# Substitutions in a minibinder against a bacterial Ig-like domain

The target is a bacterial Ig-like domain-containing protein from an Anaerolineae bacterium.

Target sequence: MIKRLCWLLVLGGLAGCNLMADTTTPTPPATPDVPQVAFNAPPNRVQVFDGVLMDLDIVAQDTTAGIARVELYVDGELHTEGEPEVPPTPLFRVSMNWYAQGVGFHTLTAVAYRPDDTPSQEATIVVEVVART

Starting binder sequence: QSRRFSSGYLNNIDIIAEAKDLEGLEIVLNQSSYNHIGILRREELPPEFAEEYISRLKEVLEEIKRSGIKSELVEEYIKIFEDFIEELERKLAQ

This is the structural model for those sequences.
């Protein structure tokens, strides 16, 4: 008995709070209209042995004009790039190779581009290269 | 160019075989699982590379099983790598 009455009161209270403040509700900031890119693998801060050949699984997407290419930077220098078989494409997934050389931390950065060279925001992971024992 | 690519993946197996303790083995098995995704996605894989990779990986998995180095994570990776071997064998049979 009492539990069911409390349930009804909760529903009524929520509906009543919403009606008059609509015109002053802050609008969330607009997301920039640029391509999106991410490392699907490996995860950030993955440990790898020095000298290993790494595969980097990168996903880029853009519904406005599509993806023309993806660039990969290692420690701030352009390492390689990939493009779809038929550019542009709204969803582009690419594997890129990197030899993990040099013990320490390396910053890997991916940038995707529209056909008009509009860049994505940078996607960044750190890879820890460790010495073999 | 293609010779360098194949050599890199075969060298990765040698790095697995060099692991001496549980921590090193878990690191190298984890990193290798990401590389296997890339191998399977390739449209053209030289049959000689695939055959050698399978042969070496089978040997290394048996060495790991004999080593006494165990954890739940190592056992999971052995299964994942055995499934990967079966998938490569399937691709070669076509």
């Amino acid at each position: 008995m009492i539990k069911r009455l409390c349930w009804l009161l909760v529903l009524g209270g929520l509906a009543g709070c919403n009606l008059m403040a609509d015109t002053t509700t802050p609008t969330p900031p607009a997301t920039p209209d640029v391509p999106q890119v991410a490392f699907n693998a490996p995860p950030n801060r993955v440990q790898v042995f020095d000298g290993v050949l790494m595969d980097l699984d990168i996903v880029a997407q853009d519904t406005t004009a599509g993806i023309a290419r993806v660039e990969l930077y290692v420690d701030g220098e352009l390492h390689t790039e990939g493009e779809p078989e038929v550019p542009p494409t709204p969803l582009f997934r690419v594997s890129m190779n990197w030899y993990a050389q040099g013990v320490g931390f390396h910053t890997l950065t991916a940038v995707a581009y529209r056909p008009d060279d509009t860049p994505s925001q940078e996607a960044t992971i750190v890879v820890e290269v460790v010495a073999r024992t | 160019q293609s010779r360098r690519f194949s050599s890199g993946y075969l060298n990765n197996i040698d790095i697995i075989a060099e692991a001496k303790d549980l921590e090193g083995l878990e690191i190298v098995l984890n990193q290798s699982s990401y590389n296997h995704i890339g191998i399977l996605r390739r449209e053209e894989l030289p049959p000689e590379f695939a055959e050698e990779y399978i042969s070496r990986l089978k040997e290394v998995l048996e060495e790991i099983k004999r080593s006494g180095i165990k954890s739940e994570l190592v056992e999971e990776y052995i299964k994942i790598f055995e499934d990967f071997i079966e998938e490569l064998e399937r691709k070669l049979a076509q």

All structures and binding effects here are computed by a model rather than measured.

## Trial 1: Y9→R, Y77→K

Binder Y9, in helix 1, lies against target L53 and D55 and hydrogen-bonds to D55 and N97. Binder Y77, in helix 4, has no consistent target contact.

The variant shows far poorer predicted binding, so the starting design remains the reference, the best design so far. No reliable complex emerges. Arginine might seem a natural partner for target D55, but it probably cannot replace a flat ring that both covers a leucine and positions a hydroxyl.

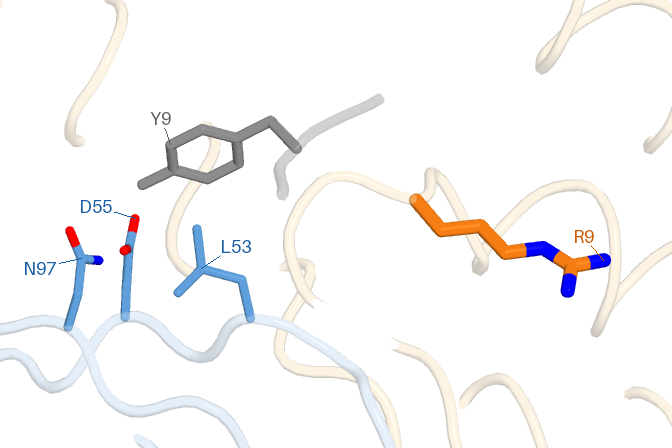
Y9→R laid onto the earlier pose, with the old side chain gray, the new one orange, and target L53, D55 and N97 blue. Here and below, any dashes link polar atoms that lie close in one sampled model; the text goes by what most predictions agree on, which may be fewer bonds.

## Trial 2: Y9→K, E43→D

Lysine replaces the same tyrosine beside target L53, D55 and N97, while binder E43, a loop residue with no steady partner, is shortened.

The predicted call is that this pair greatly reduces binding, and the model cannot place the binder with confidence. Position 9 is the likelier cause, since a flexible chain ending in an amine offers little of tyrosine's shape or hydrogen-bond geometry.

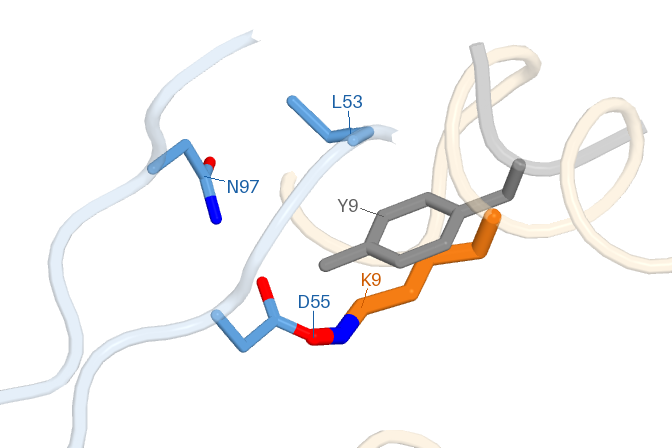
Y9→K beside target L53, D55 and N97.

## Trial 3: F5→K, I15→V, E18→G, N30→S

In binder helix 1, F5 grazes target L53 and N97, I15 rests on target F49, V52 and R132, and E18 forms a salt bridge with that arginine. Binder N30, in helix 2, just reaches target V46.

For this variant, the predicted affinity declines sharply, and the binding mode is uncertain. Lysine puts a charge near a leucine, valine offers less nonpolar surface, and glycine removes the salt bridge and may loosen the helix. Their contributions cannot be separated.

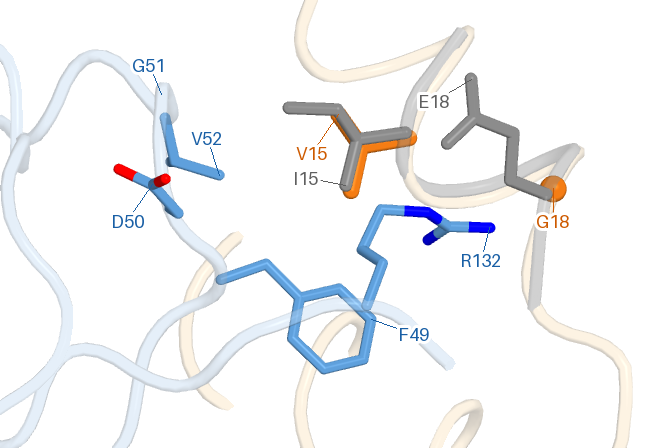
I15→V and E18→G near target F49, V52 and R132.

## Trial 4: G8→N, I27→K

Binder G8, in helix 1, lightly touches target L53 and Y99. Binder I27, in helix 2, sits against target Q47 and F49.

With these substitutions in place, the target is predicted to be engaged far less well than by the reference. There is no dependable pose to inspect. Burying lysine's charge against target F49 would plausibly be costly, and asparagine may crowd the spot that glycine occupies.

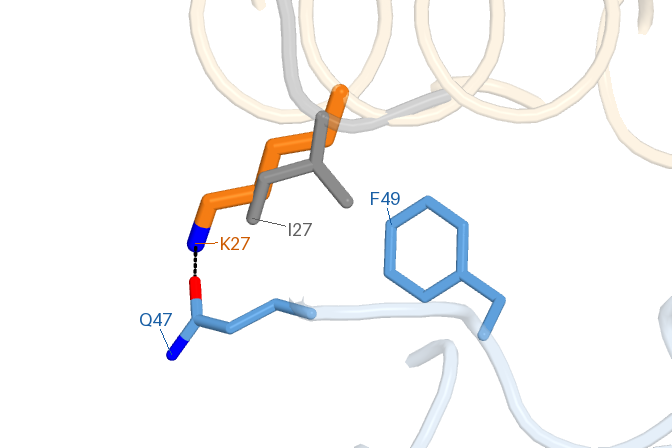
I27→K beside target Q47 and F49.

## Trial 5: F5→Y, I27→L, R42→K

Binder F5 only brushes target L53 and N97, and binder I27 contacts target Q47 and F49. Binder R42, in the loop after helix 2, hydrogen-bonds to target N97.

The computed effect on binding is an improvement, and all three substitutions enter the new reference. Binder Y5 now lies against target L53, N97 and Y99, and L27 adds target V48 to the contacts at its position, while K42 loses the hydrogen bond. Fuller packing at the two helical sites probably outweighs that loss, though no single substitution can take the credit.

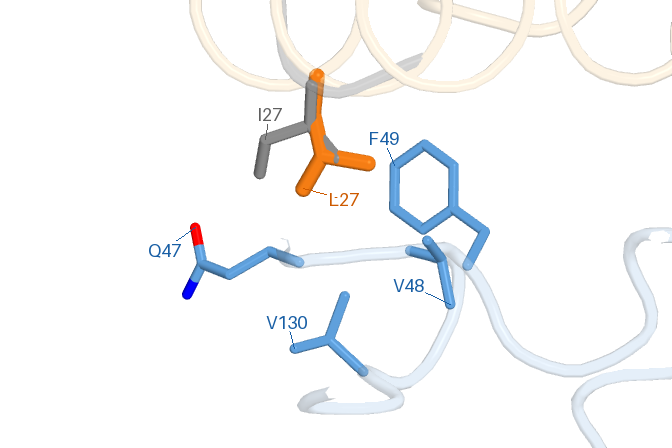
I27→L among target Q47, V48, F49 and V130.

## Trial 6: S7→E, Y9→R, E43→D

Binder S7 has no lasting target contact, and Y9 still engages target L53, D55 and N97. In this reference, binder E43 sits near the like charge of target E85.

Edited this way, the binder is expected to bind much less strongly. Its E7 and D43 make no steady contacts. R9 does form a salt bridge with target D55, but the packing against L53 and the hydrogen bond to N97 are gone. One charge pair appears to be poor compensation for everything the tyrosine does.

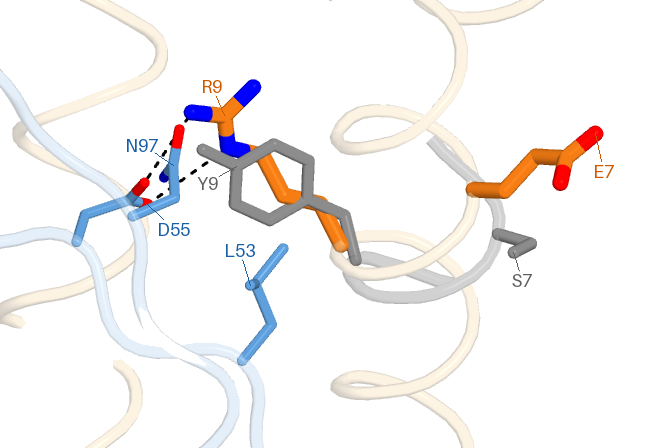
Y9→R and S7→E with target L53, D55 and N97.

## Trial 7: S6→A, L10→I, E59→S, K70→R

Binder S6 and L10 lie in helix 1, E59 in helix 3 and K70 in a loop. None touches the target consistently.

The variant shows better predicted binding, and all four substitutions join the reference. The new residues make no steady target contacts either. Elsewhere, binder I15 loses its packing against target V52, and binder E18 loses its salt bridge. The contacts do not explain the gain, although an indirect effect, such as alanine favoring the helix, is conceivable.

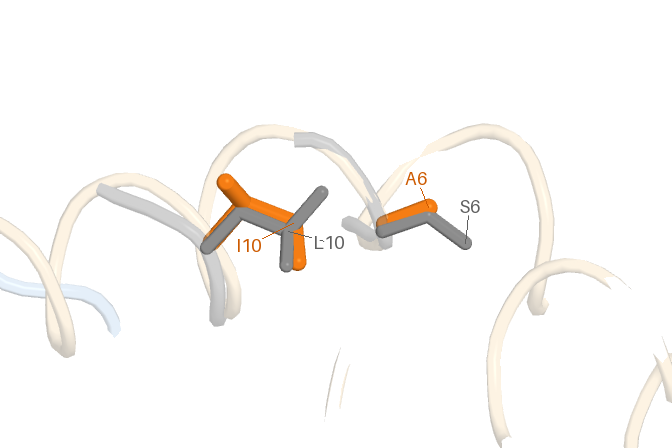
S6→A and L10→I, with no target residue close enough to draw.

## Trial 8: Y9→N, N12→L, L27→I, R41→E

Binder Y9 gives up its ring beside target L53 and D55, and L27, against target Q47, V48 and F49, reverts to isoleucine. Binder N12 touches target V52 and hydrogen-bonds to the L53 backbone. Binder R41, in helix 2, lies along target R93 and bonds to its backbone despite their like charges.

The prediction is that this set strongly reduces binding, and it yields no trustworthy complex. Glutamate could in principle complement target R93. However, asparagine at position 9 is much shorter than tyrosine, and leucine's side chain at 12 cannot hydrogen-bond, so those losses may dominate.

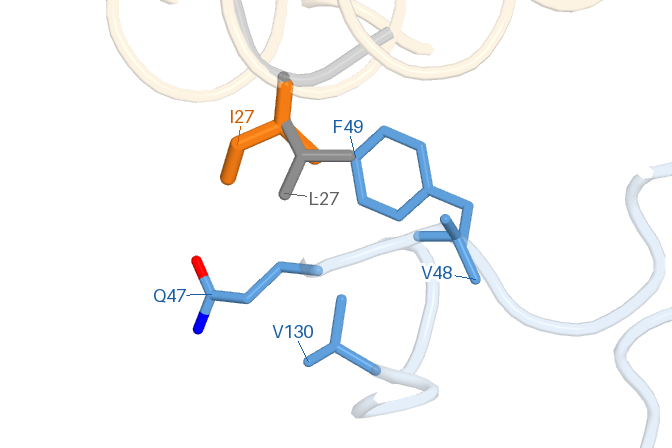
L27→I laid onto the earlier pose, near target Q47, V48, F49 and V130.

## Trial 9: Y5→G, L27→K, Y34→K, R41→K

Binder Y5 covers target L53, N97 and Y99, L27 meets the target strand at Q47 to F49, and R41 contacts target R93. Binder Y34, in helix 2, rests on target A41, P42 and P43.

The modelled affinity falls steeply, with no well-defined pose. Three packing side chains are removed or made charged at once. Aromatic rings stack well against prolines, so lysine is probably a poor substitute at position 34.

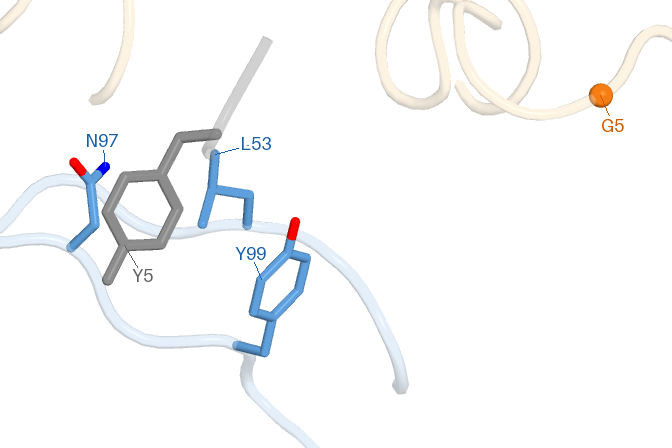
Y5→G laid onto the earlier pose, near target L53, N97 and Y99.

## Trial 10: Q31→L, K42→L

Binder Q31, in helix 2, fits against target V48 and V52 and hydrogen-bonds to the F49 backbone. Binder K42 only skims target N97.

With both leucines in place, predicted engagement is far worse than for the reference, and the binder's placement is unresolved. Position 31 has more to lose. Its neighbors are hydrophobic, but leucine could leave a target backbone group covered without a hydrogen-bond partner.

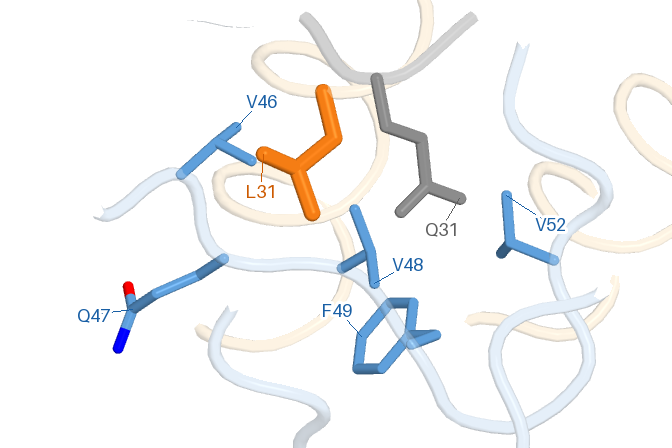
Q31→L among target V48, F49 and V52.

## Trial 11: Y9→L, Y34→Q, K42→P

Two binder tyrosines change: Y9, at target L53, D55 and N97, and Y34, at target A41, P42 and P43. Binder K42, marginally touching target N97, becomes proline.

Judged against the reference, the computed effect on binding is a large reduction. No convincing pose is found. Leucine keeps hydrophobicity without the hydroxyl, while glutamine keeps polarity without the ring, and either may be insufficient. Proline could also reshape the loop.

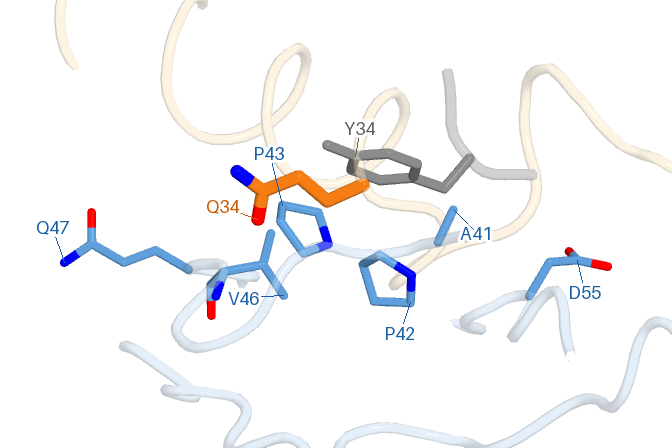
Y34→Q laid onto the earlier pose, near target A41, P42 and P43.

## Trial 12: N12→L, Y34→N

Binder N12 bonds to the backbone of target L53 and touches V52, while binder Y34 covers target A41 and the two prolines after it.

This binder is expected to hold the target much less strongly, and the model does not settle on a complex. Both substitutions look chemically mismatched: a nonpolar side chain faces a polar backbone group, and a small amide faces a nonpolar patch.

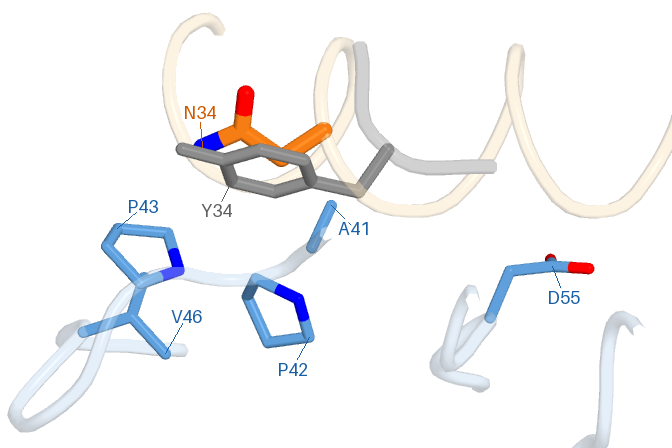
Y34→N laid onto the earlier pose, near target A41, P42, P43 and V46.

## Trial 13: Y5→H, L27→Y, Y34→Q, I39→V

Binder Y5 contacts target L53, N97 and Y99, L27 contacts target Q47 to F49, and Y34 lies on the target's proline pair. Binder I39, in helix 2, has only a glancing contact with target D55.

The variant shows much poorer computed binding and has no reliable pose. Tyrosine may be too bulky at position 27, while histidine and glutamine offer less packing surface than the tyrosines they replace. Any of these could contribute.

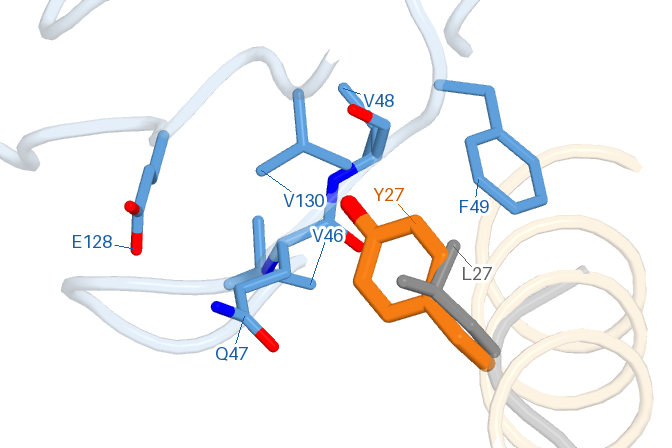
L27→Y laid onto the earlier pose, near target Q47, V48, F49 and V130.

## Trial 14: N12→Q, N35→Y, G38→R

Binder N12 and N35 hydrogen-bond to the target L53 backbone from helices 1 and 2, and N35 also bonds to target D55. Binder G38 just reaches target D55 and S95.

The predicted call is a severe loss of binding, with the binder's position left in doubt. All three side chains grow. Backbone hydrogen bonds demand precise distances, so the added bulk may hold the helices too far from the target strand.

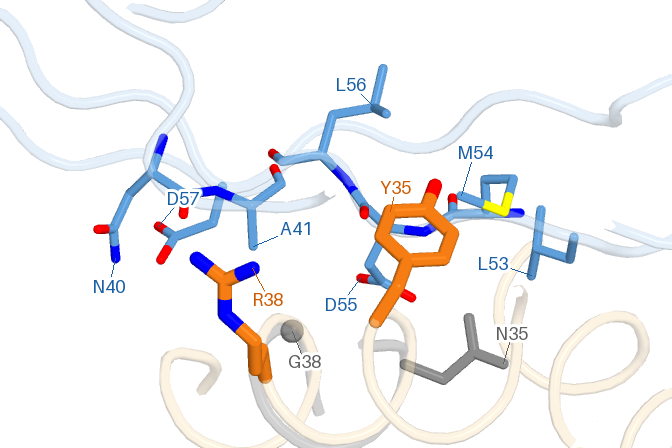
N35→Y and G38→R laid onto the earlier pose, along target L53 to D57.

## Trial 15: I15→V, E18→A, V28→A

In the current reference, binder I15 leans on target R132, which binder E18 hardly reaches. Binder V28, in helix 2, contacts target F49.

For this variant, the predicted affinity holds about steady, and the reference is kept. Binder V15 now meets target F49, while A28 only grazes that ring and binder Q31 gains contact with it. Binder A18 stays marginal at target R132. This region seems able to repack around smaller residues, and the charge at position 18 looks dispensable here.

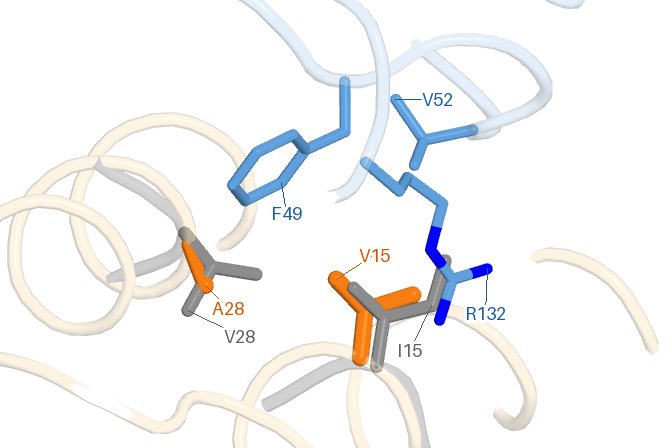
I15→V and V28→A near target F49, V52 and R132.

## Trial 16: Y5→Q, N12→W, Y34→L

Binder Y5 lies over target L53, N97 and Y99, N12 bonds to the target L53 backbone, and Y34 covers target A41 to P43.

With these substitutions in place, the target is expected to be engaged far more weakly than by the reference. No credible complex results. Tryptophan probably cannot reproduce asparagine's close fit to the backbone, and neither glutamine nor leucine supplies a broad aromatic face.

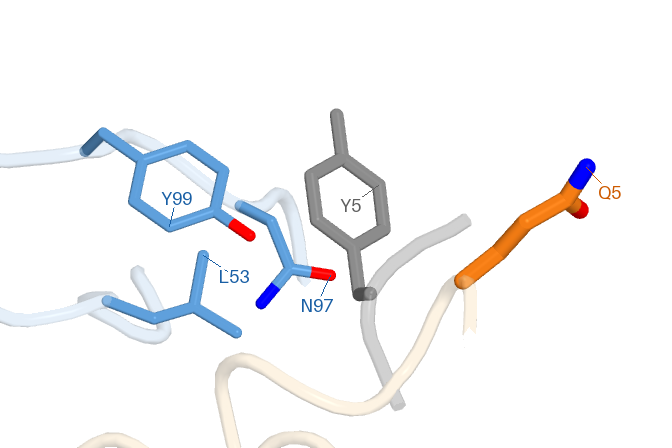
Y5→Q laid onto the earlier pose, near target L53, N97 and Y99.

## Trial 17: I15→V, L27→K, I37→R, R41→K

Binder I15 touches target R132, and L27 sits on target Q47, V48 and F49. Further along binder helix 2, I37 rests against target D57 and R41 against target R93.

The modelled effect on binding is a large reduction, and the pose is too uncertain to show whether R37 pairs with target D57. As in trials 4 and 9, lysine at position 27 accompanies a large loss. This suggests that charge is unwelcome there, although the substitution is never tested alone.

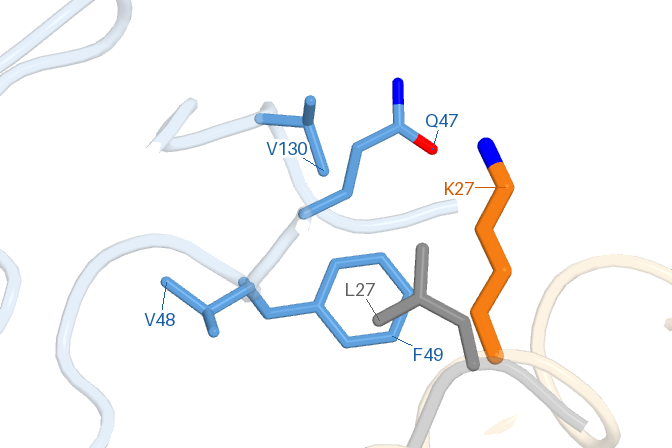
L27→K beside target Q47, V48, F49 and V130.

## Trial 18: V28→A, Y77→K

Binder V28 lies against target F49, while Y77, in helix 4, has no steady target contact.

With this pair, the binder is predicted to bind more strongly, and it becomes the reference. Binder A28 only brushes target F49, and binder Q31 gains packing against that ring, as in trial 15. Binder N12 loses its packing against target V52, and K77 finds no regular target partner.

Alanine may make room for Q31, but the same shift brings no net gain in trial 15, so neither substitution can be credited alone. Tolerance of K77 here does point to Y9→R as the problem in trial 1.

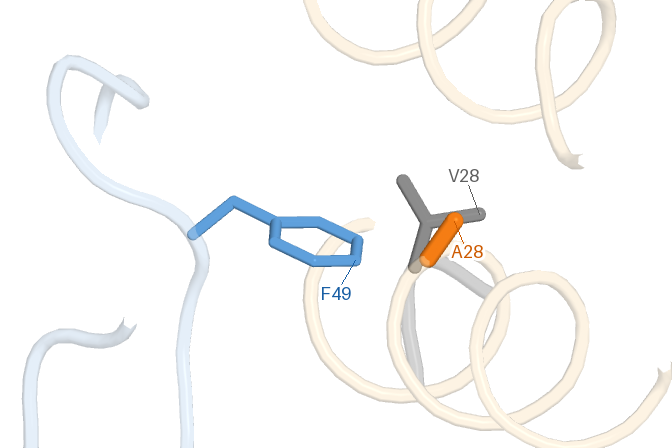
V28→A beside target F49.

## What the predictions favor

The best design comes from trial 18 and is predicted to bind far better than the start, with a confidently modelled interface. It carries F5→Y, S6→A, L10→I, I27→L, V28→A, R42→K, E59→S, K70→R and Y77→K.

Final binder sequence: QSRRYASGYINNIDIIAEAKDLEGLELALNQSSYNHIGILRKEELPPEFAEEYISRLKSVLEEIKRSGIRSELVEEKIKIFEDFIEELERKLAQ

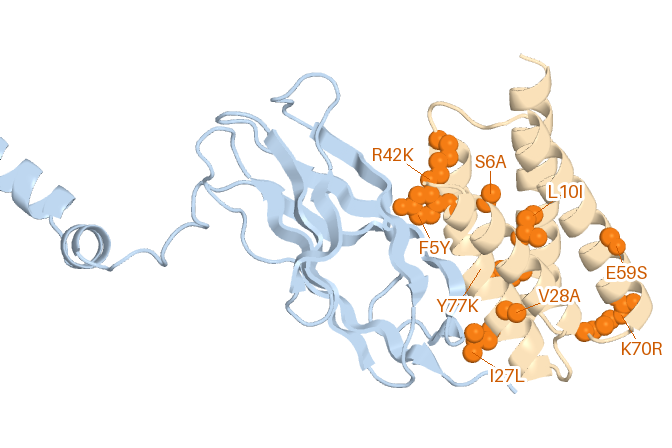
The final complex, with the target pale blue, the binder pale orange, and side chains that differ from the start as orange spheres.

The predictions favor three tyrosines on binder helices 1 and 2. Y5 covers target L53 and N97, Y9 combines packing against target L53 with hydrogen bonds to D55 and N97, and Y34 covers target A41, P42, P43 and V46. Leucine at binder position 27 suits target Q47, V48 and F49.

They also favor amides that reach the target's backbone: binder N12 and N35 at target L53, and binder Q31 at target F49. Binder positions 15, 18 and 28 appear to accept smaller side chains.

The changes to avoid, by these predictions, are replacing the three tyrosines, putting lysine or a large ring at 27, and exchanging the amides for bulkier or nonpolar residues. Giving up packing for a possible salt bridge never yields a predicted gain here. Every trial changes several residues, so these preferences are inferences, best supported at positions 9, 12, 27 and 34, where the pattern recurs.